# Editing a minibinder against OsmC

The target was osmotically inducible protein OsmC from Actinomycetes.

Target sequence, possibly one domain of the protein: MAELHVDVRVAAGSRVGDLSPAYVIPHPWTDGGIAVEGGGTGAHLLLTAVACCVLNDVFREAEPGIPVDGVLVGASGDFDSETWSTTAIDYDVSIDSPEAGDVIARLLETVEIVAEIPRVVRGDVTVSRR

Starting binder sequence: SMDMSKLNDKQKRIAAEVMAAALKLRGMYKEAVKKGDKDGMKEVEDMLEKLIDDAKKMDPEVPKDVWDDMKDEFMDMFKKAAS

The predicted pose of the binder on its target:
């Protein structure tokens, strides 16, 4: 059974320059938007939803006391080429901030728990056509 | 970061809400420090104490040392924000 490895990166603020983006999404917290590096397949877009949710929650949970200059999130997974399913999605987060490291660590821990798209993916969600 | 591995999903969500609130209190503490507002700094410290006390009441099955460790860590973060 063949696997397809898929990865994306999303960035906002000071980290946009790290990417050669395929497209940019309007972003309430940053003027430059969310830069998206990756493909447009359903698998890429699923990973992009995970990564963008994490990115947005960093900005949202940091307000107002933690300055965030930029965020970079990478997400990846292996998809079964016959079923197009995956059993694991991994992500990493880099935050540009003048804030102390222990404060940033708590911010990331909060985001990991509250981010809704990762929670949906971890849960049982029925998808059906009407 | 604090050891959240002992908590179930409900307990993790409560802990995350408390951490999010405590981070906002830290922001308020920094503002009070900037203004030299000693009464404001004390008020924020009291808010953290109440936040932790309320968390203990919401789920008494969580070990008390989890909450007490969180309180101590945030008090240290307040002190660092003042320096």
């Amino acid at each position: 059974m063949a696997e397809l490895h898929v990865d994306v990166r999303v960035a906002a603020g000071s980290r946009v320059g790290d990417l050669s983006p395929a497209y940019v999404i309007p972003h309430p917290w940053t003027d430059g938007g969310i830069a998206v590096e990756g493909g447009g397949t359903g698998a890429h877009l699923l990973l992009t939803a995970v990564a963008c949710c994490v990115l947005n929650d960093v900005f949202r949970e940091a307000e107002p006391g933690i300055p965030v200059d930029g965020v970079l999130v990478g997400a990846s997974g292996d998809f079964d080429s016959e079923t197009w399913s995956t059993t694991a999605i991994d992500y990493d987060v880099s935050i540009d901030s003048p804030e102390a490291g222990d404060v940033i660590a708590r911010l990331l821990e909060t985001v990991e728990i509250v981010a809704e798209i990762p929670r949906v993916v971890r849960g049982d969600v029925t998808v059906s056509r009407r | 970061s604090m050891d959240m591995s002992k908590l179930n999903d409900k307990q993790k969500r409560i802990a995350a809400e408390v951490m999010a609130a405590a981070l906002k209190l830290r922001g308020m503490y920094k503002e009070a420090v900037k203004k030299g507002d000693k009464d404001g700094m004390k008020e924020v410290e009291d808010m953290l104490e109440k936040l932790i006390d309320d968390a203990k009441k919401m789920d008494p099955e969580v070990p008390k040392d989890v909450w007490d460790d969180m309180k101590d860590e945030f008090m240290d973060m307040f002190k660092k924000a003042a320096s």

None of these binders was made or tested, so all structures and effects on binding are predictions.

## The binder's opening loop and first helix

The first mutant, M2R/A20E/E73Q, came out behind the starting design in the prediction. Originally, binder M2 in the opening loop lay against target R106, and binder E73 in helix 3 formed a salt bridge with that same arginine. Binder A20 in helix 1 grazed target E61 and T110. The mutant could not be placed reliably on the target. Charge repulsion is a plausible cause, since the edits put arginine near arginine and glutamate near glutamate, while also removing a favorable charge pair.

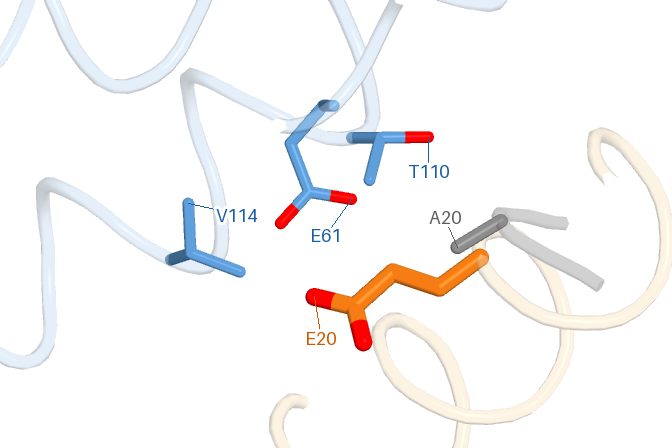
Binder edit A20E, with the old side chain in gray, the new one in orange, and target E61, T110 and V114 in blue. Here and below, any dashes link polar atoms that lie close in one sampled model; the description keeps to bonds found in a majority of the models.

With K24S in helix 1, predicted binding was essentially unchanged. The lysine had donated a hydrogen bond to the backbone of target E63, whereas the short serine rested against target P64. One modest contact may have compensated for the other. The starting design was retained.

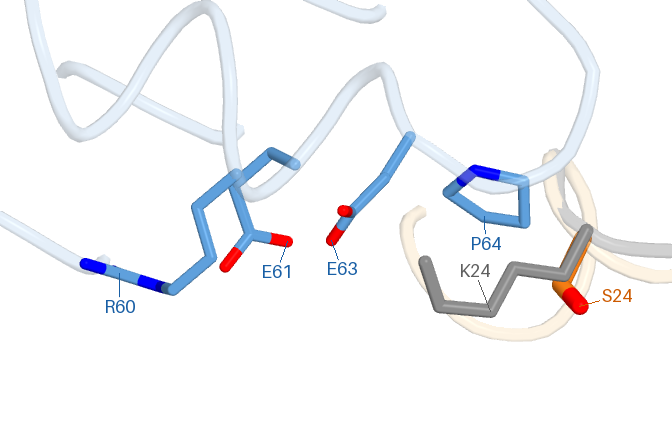
Binder edit K24S beside target R60, E61, E63 and P64.

M2F was predicted to improve binding. Like methionine, the phenylalanine packed against target R106, but it added a backbone hydrogen bond to that residue. A flat aromatic ring suits the broad face of an arginine and may have steadied the loop. Elsewhere, binder M19 gained packing with target R106 and T110, and binder K30 bonded to the backbone of target G65, while binder L23 lost contact with target I66. This became the best design so far.

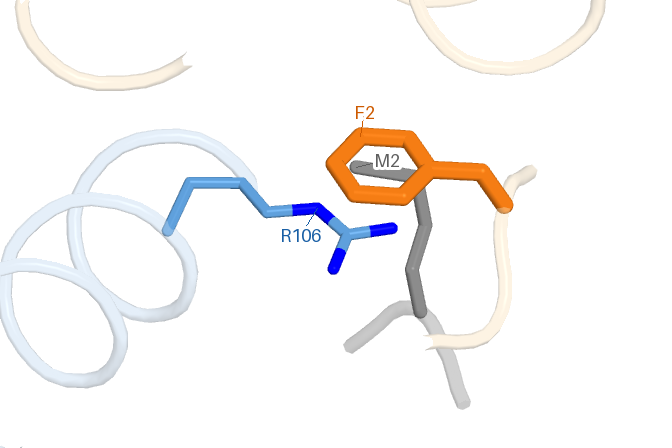
Binder edit M2F beside target R106.

## Around target I113 and the neighboring surface

M4K/A16I/R26S/E73Q was predicted to impair binding severely relative to the M2F design. Binder M4 had lain against target E109 and I113, with binder A16 also against I113. Binder R26 and E73 had formed salt bridges with target E99 and R106, respectively. No dependable bound arrangement emerged. Removing both charge pairs could explain this, as could adding charge and bulk around the isoleucine, but these effects could not be separated.

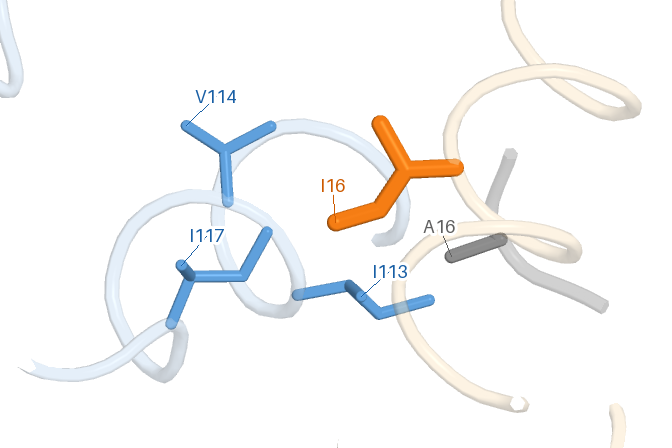
Binder edit A16I near target I113, V114 and I117.

The mutant R13I/A16L/K24W/M77I fell far behind in the prediction. In the best design so far, binder R13 brushed target I113 and binder A16 sat against it. Binder K24 bonded to the backbone of target R60 and E63, and binder M77 in helix 3 covered target D102 and V103. The mutant's position was too uncertain to assign new contacts. Hydrophobic side chains help only where they fit, and leucine may have crowded a space suited to alanine.

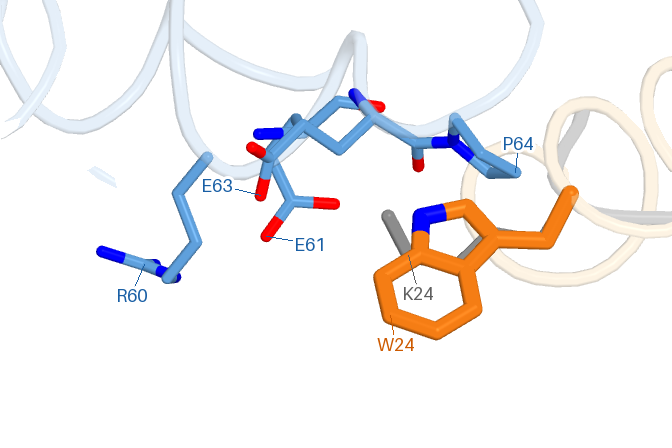
Binder edit K24W, overlaid on the earlier design's pose, with target R60, E61, E63 and P64.

Predicted binding was greatly reduced by F2Y/R13S/A20I. The tyrosine still lay against target R106 but lacked the backbone hydrogen bond, and the serine gave up a glancing contact with target I113. The isoleucine packed against target E61 and T110, which alanine had hardly reached. Binder M77 gained contact with target R106 as binder M19 lost it, binder K24 lost its bond to target E63, and binder D76 came near the similarly charged target D102. The added bulk may have disturbed neighboring contacts, although no edit was tested alone.

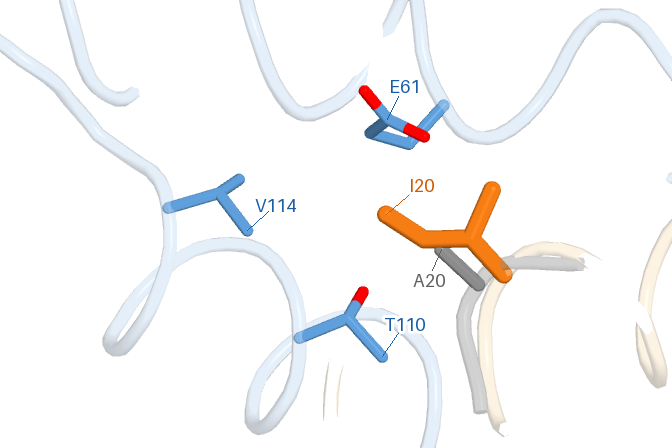
Binder edit A20I facing target E61, T110 and V114.

F2A/A16P/G27I/E73D was expected to reduce affinity sharply. It removed the ring lying on target R106 and shortened the acid paired with that arginine. In helix 1, it put proline opposite target I113 and a branched side chain where glycine had skimmed target G65. No convincing complex was obtained. Proline cannot donate a helical backbone hydrogen bond, so a distorted helix is one of several possible causes.

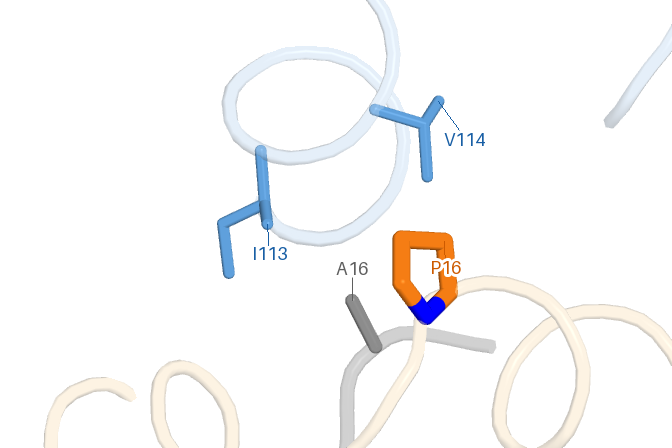
Binder edit A16P, superimposed on the earlier design's pose, near target I113 and V114.

For F2D/R13M/E73Q/K80Y, the prediction was a large loss of binding. Binder F2 and E73 had held target R106, binder K80 had paired with target D102, and binder R13 had only a marginal contact with target I113. The new contacts could not be established. Aspartate at binder position 2 might seem a natural partner for arginine, but it apparently could not offset losing the ring and two salt-bridging charges in helix 3.

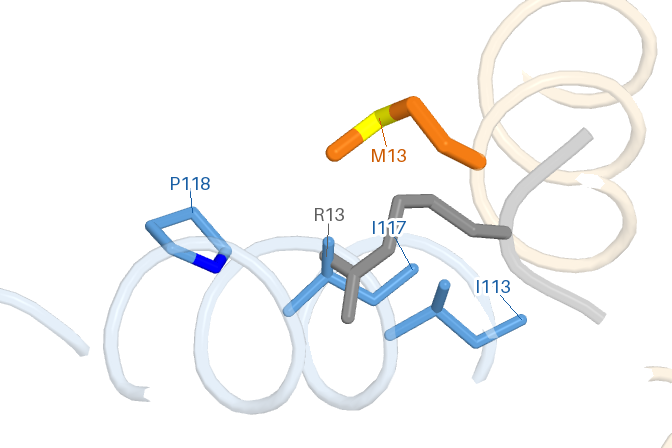
Binder edit R13M near target I113, I117 and P118.

The single edit M4H was predicted to diminish binding greatly. Methionine had packed against target E109 and I113, whereas histidine made only faint contact with either. A flexible, nonpolar chain probably follows this surface better than a rigid, polar ring. The M2F design remained the best so far.

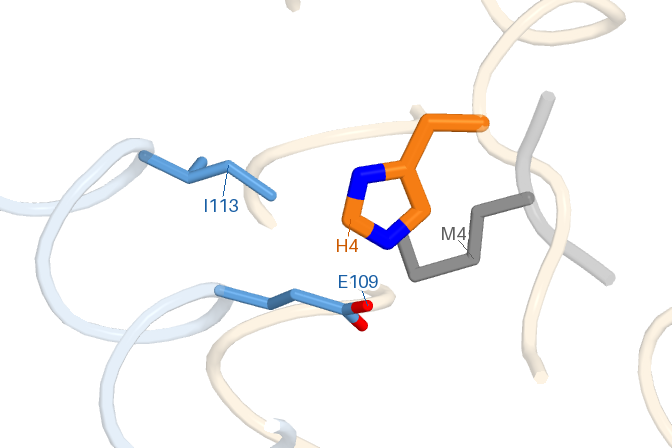
Binder edit M4H beside target E109 and I113.

## Helix 1 across target T110, E61 and E99

K12R/M19Q/K24R/V33A, all in helix 1, came out ahead in the prediction. Binder M19 had simply rested against target R106, E109 and T110. Glutamine kept the packing with R106 and formed hydrogen bonds to its backbone and to E109 and T110. Its amide can both donate and accept hydrogen bonds, which suits such a polar patch.

Binder R12 settled against target I113, which lysine had only grazed. Binder R24 exchanged the lysine's backbone bonds for a salt bridge with target E61 and packing with target P64. Binder position 33 had no lasting target contact before or after. No single edit could be credited, and all four were carried forward with M2F.

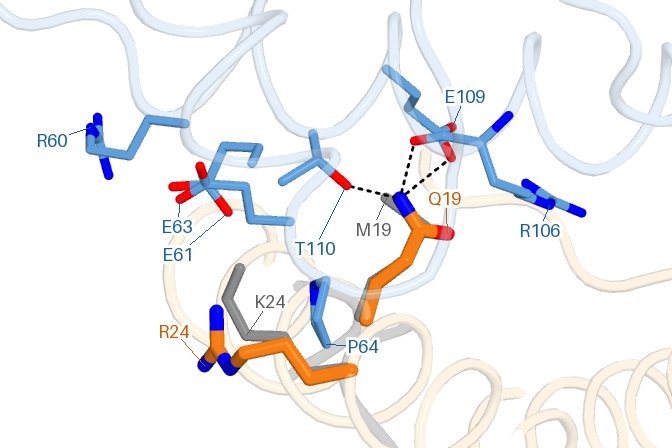
Binder edits M19Q/K24R with target R60, E61, E63, P64, R106, E109 and T110.

Against this new best design, F2Q/R24K/E73P was predicted to impair binding heavily. The glutamine and proline scarcely reached target R106, giving up the ring packing, backbone hydrogen bond and salt bridge there. The restored lysine bonded to the backbone of target E63 instead of pairing with E61, and the binder shifted on the target. Releasing R106 from both partners probably contributed, and proline may also have strained helix 3.

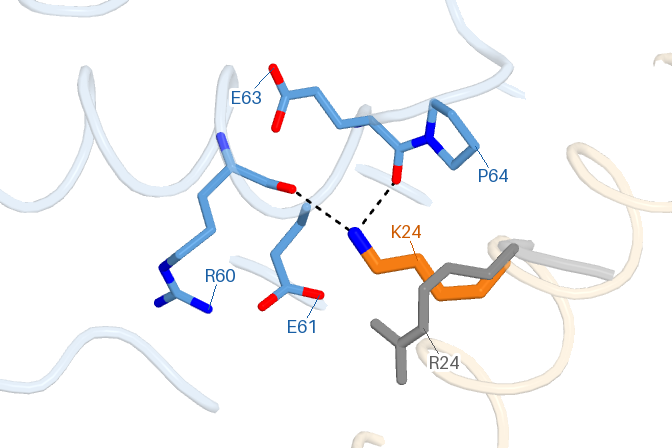
Binder edit R24K near target R60, E61, E63 and P64.

Predicted binding dropped steeply with R12K/Q19M/R24I/R26Y. The first two edits restored earlier residues, removing the arginine on target I113 and the amide bonded to target R106, E109 and T110. The others removed the positive partners of target E61 and E99. The mutant had no well-defined placement, plausibly because helix 1 had lost so much of its polar match to the target.

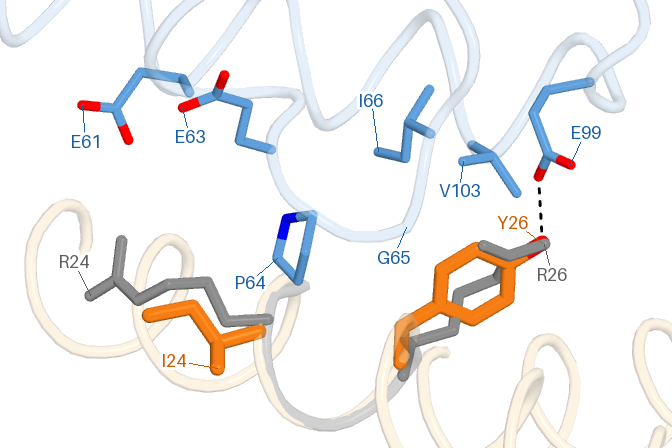
Binder edits R24I/R26Y with target E61, P64, I66, E99 and V103.

R26W alone was expected to weaken affinity greatly. The arginine had paired with target E99 while lying against V103. Tryptophan packed against target I66, E99 and V103 but could not form the salt bridge. Binder L23 also gained contact with target R106, and binder M77 lost contact with target D102. The likely lesson is that broader packing could not replace a positive charge beside target E99.

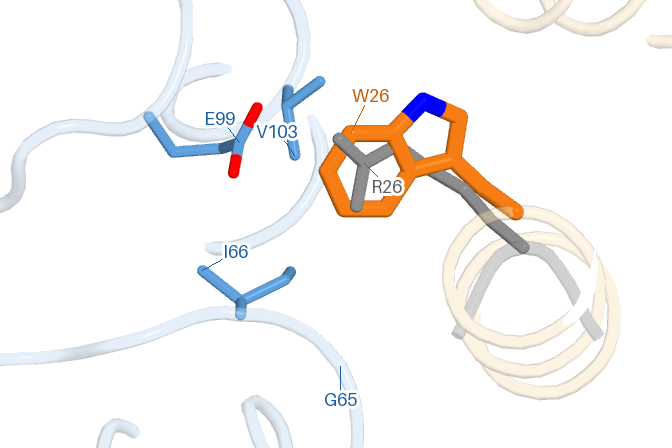
Binder edit R26W among target G65, I66, E99 and V103.

R24N/R26S/E73K finished far behind the best design so far in the prediction. The replaced residues had formed salt bridges with target E61, E99 and R106, respectively. Two became shorter and neutral, and the third reversed its charge, potentially repelling the target arginine. This explanation rests on the old contacts, because the mutant gave no trustworthy bound structure.

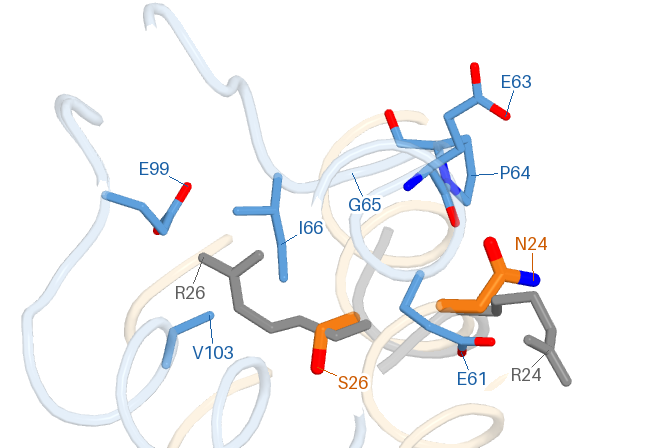
Binder edits R24N/R26S, laid over the earlier design's pose, with target E61, P64, E99 and V103.

## The target's P64 loop and the binder's third helix

G27Y/V66F/K80R was predicted to boost binding. Glycine in helix 1 had hardly met target G65, whereas tyrosine lay across P64 and G65, where a proline ring and exposed backbone offer a good surface for an aromatic side chain. In helix 3, binder K80 had by then only a slight contact with target D102, and arginine restored the salt bridge. Binder position 66 made no consistent target contact with either side chain.

Meanwhile, binder R24 lost its packing with target P64, and binder K30 lost its salt bridge with target E99. The gains apparently outweighed these losses, though each edit's share was unknown. All three were carried forward.

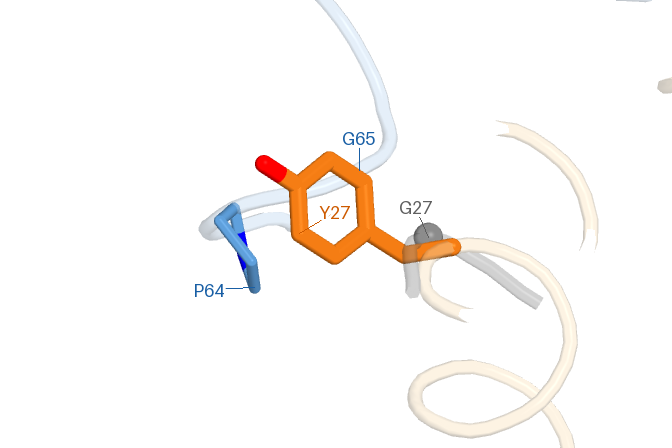
Binder edit G27Y beside target P64 and G65.

With R13I/E73D/M77H, predicted binding was reduced. Binder position 13 stayed peripheral, brushing target R119 as well as I113. The shorter aspartate preserved the salt bridge with target R106, while histidine kept methionine's contact with target D102 but lost V103. Binder L23 gained packing with target I66, but binder F2 lost its backbone hydrogen bond to target R106. That loss and the poorer cover of the nonpolar valine may explain the result. These edits were not kept.

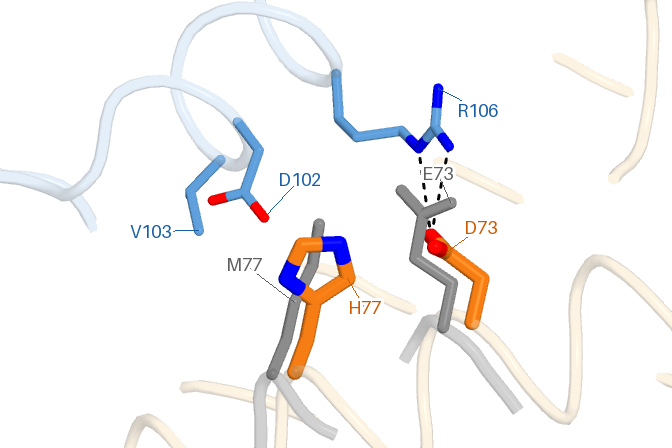
Binder edits E73D/M77H with target D102, V103 and R106.

## The interface as a whole

The best design overall carried M2F/K12R/M19Q/K24R/G27Y/V33A/V66F/K80R. It came out far ahead of the starting design in the prediction, with a confidently modelled interface.

Final binder sequence: SFDMSKLNDKQRRIAAEVQAAALRLRYMYKEAAKKGDKDGMKEVEDMLEKLIDDAKKMDPEVPKDFWDDMKDEFMDMFKRAAS

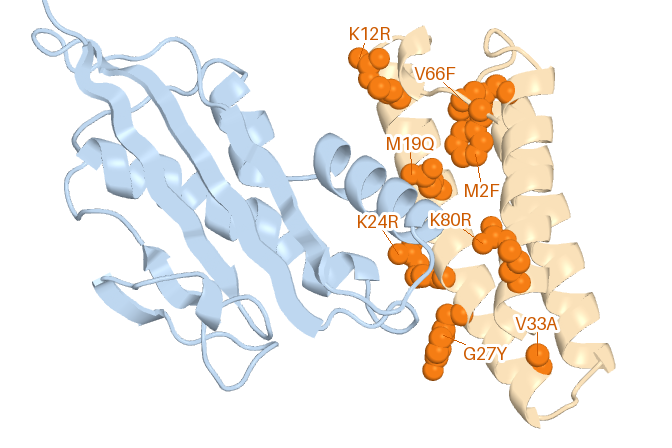
The final complex, with the target in pale blue, the binder in pale orange, and side chains that differ from the start as orange spheres.

The predictions favored a binder that surrounded target R106, using phenylalanine at position 2, a hydrogen-bonding glutamine at 19 and glutamate at 73. They also favored arginines at binder positions 26 and 80 opposite target E99 and D102. Packing came from binder M4 on target E109, binder R12 and the small A16 on target I113, binder Y27 on target P64 and G65, and binder M77 on target D102 and V103. Single edits supported binder F2, M4 and R26 most directly, while the other preferences came from combinations. Binder position 24 was more forgiving, accepting serine with little predicted change.

The predictions argued against histidine at binder position 4 and against trading the charge at 26 for aromatic bulk. With less certainty, they also disfavored removing the acid at 73, enlarging the alanines at 16 and 20, and placing proline in the contacting helices.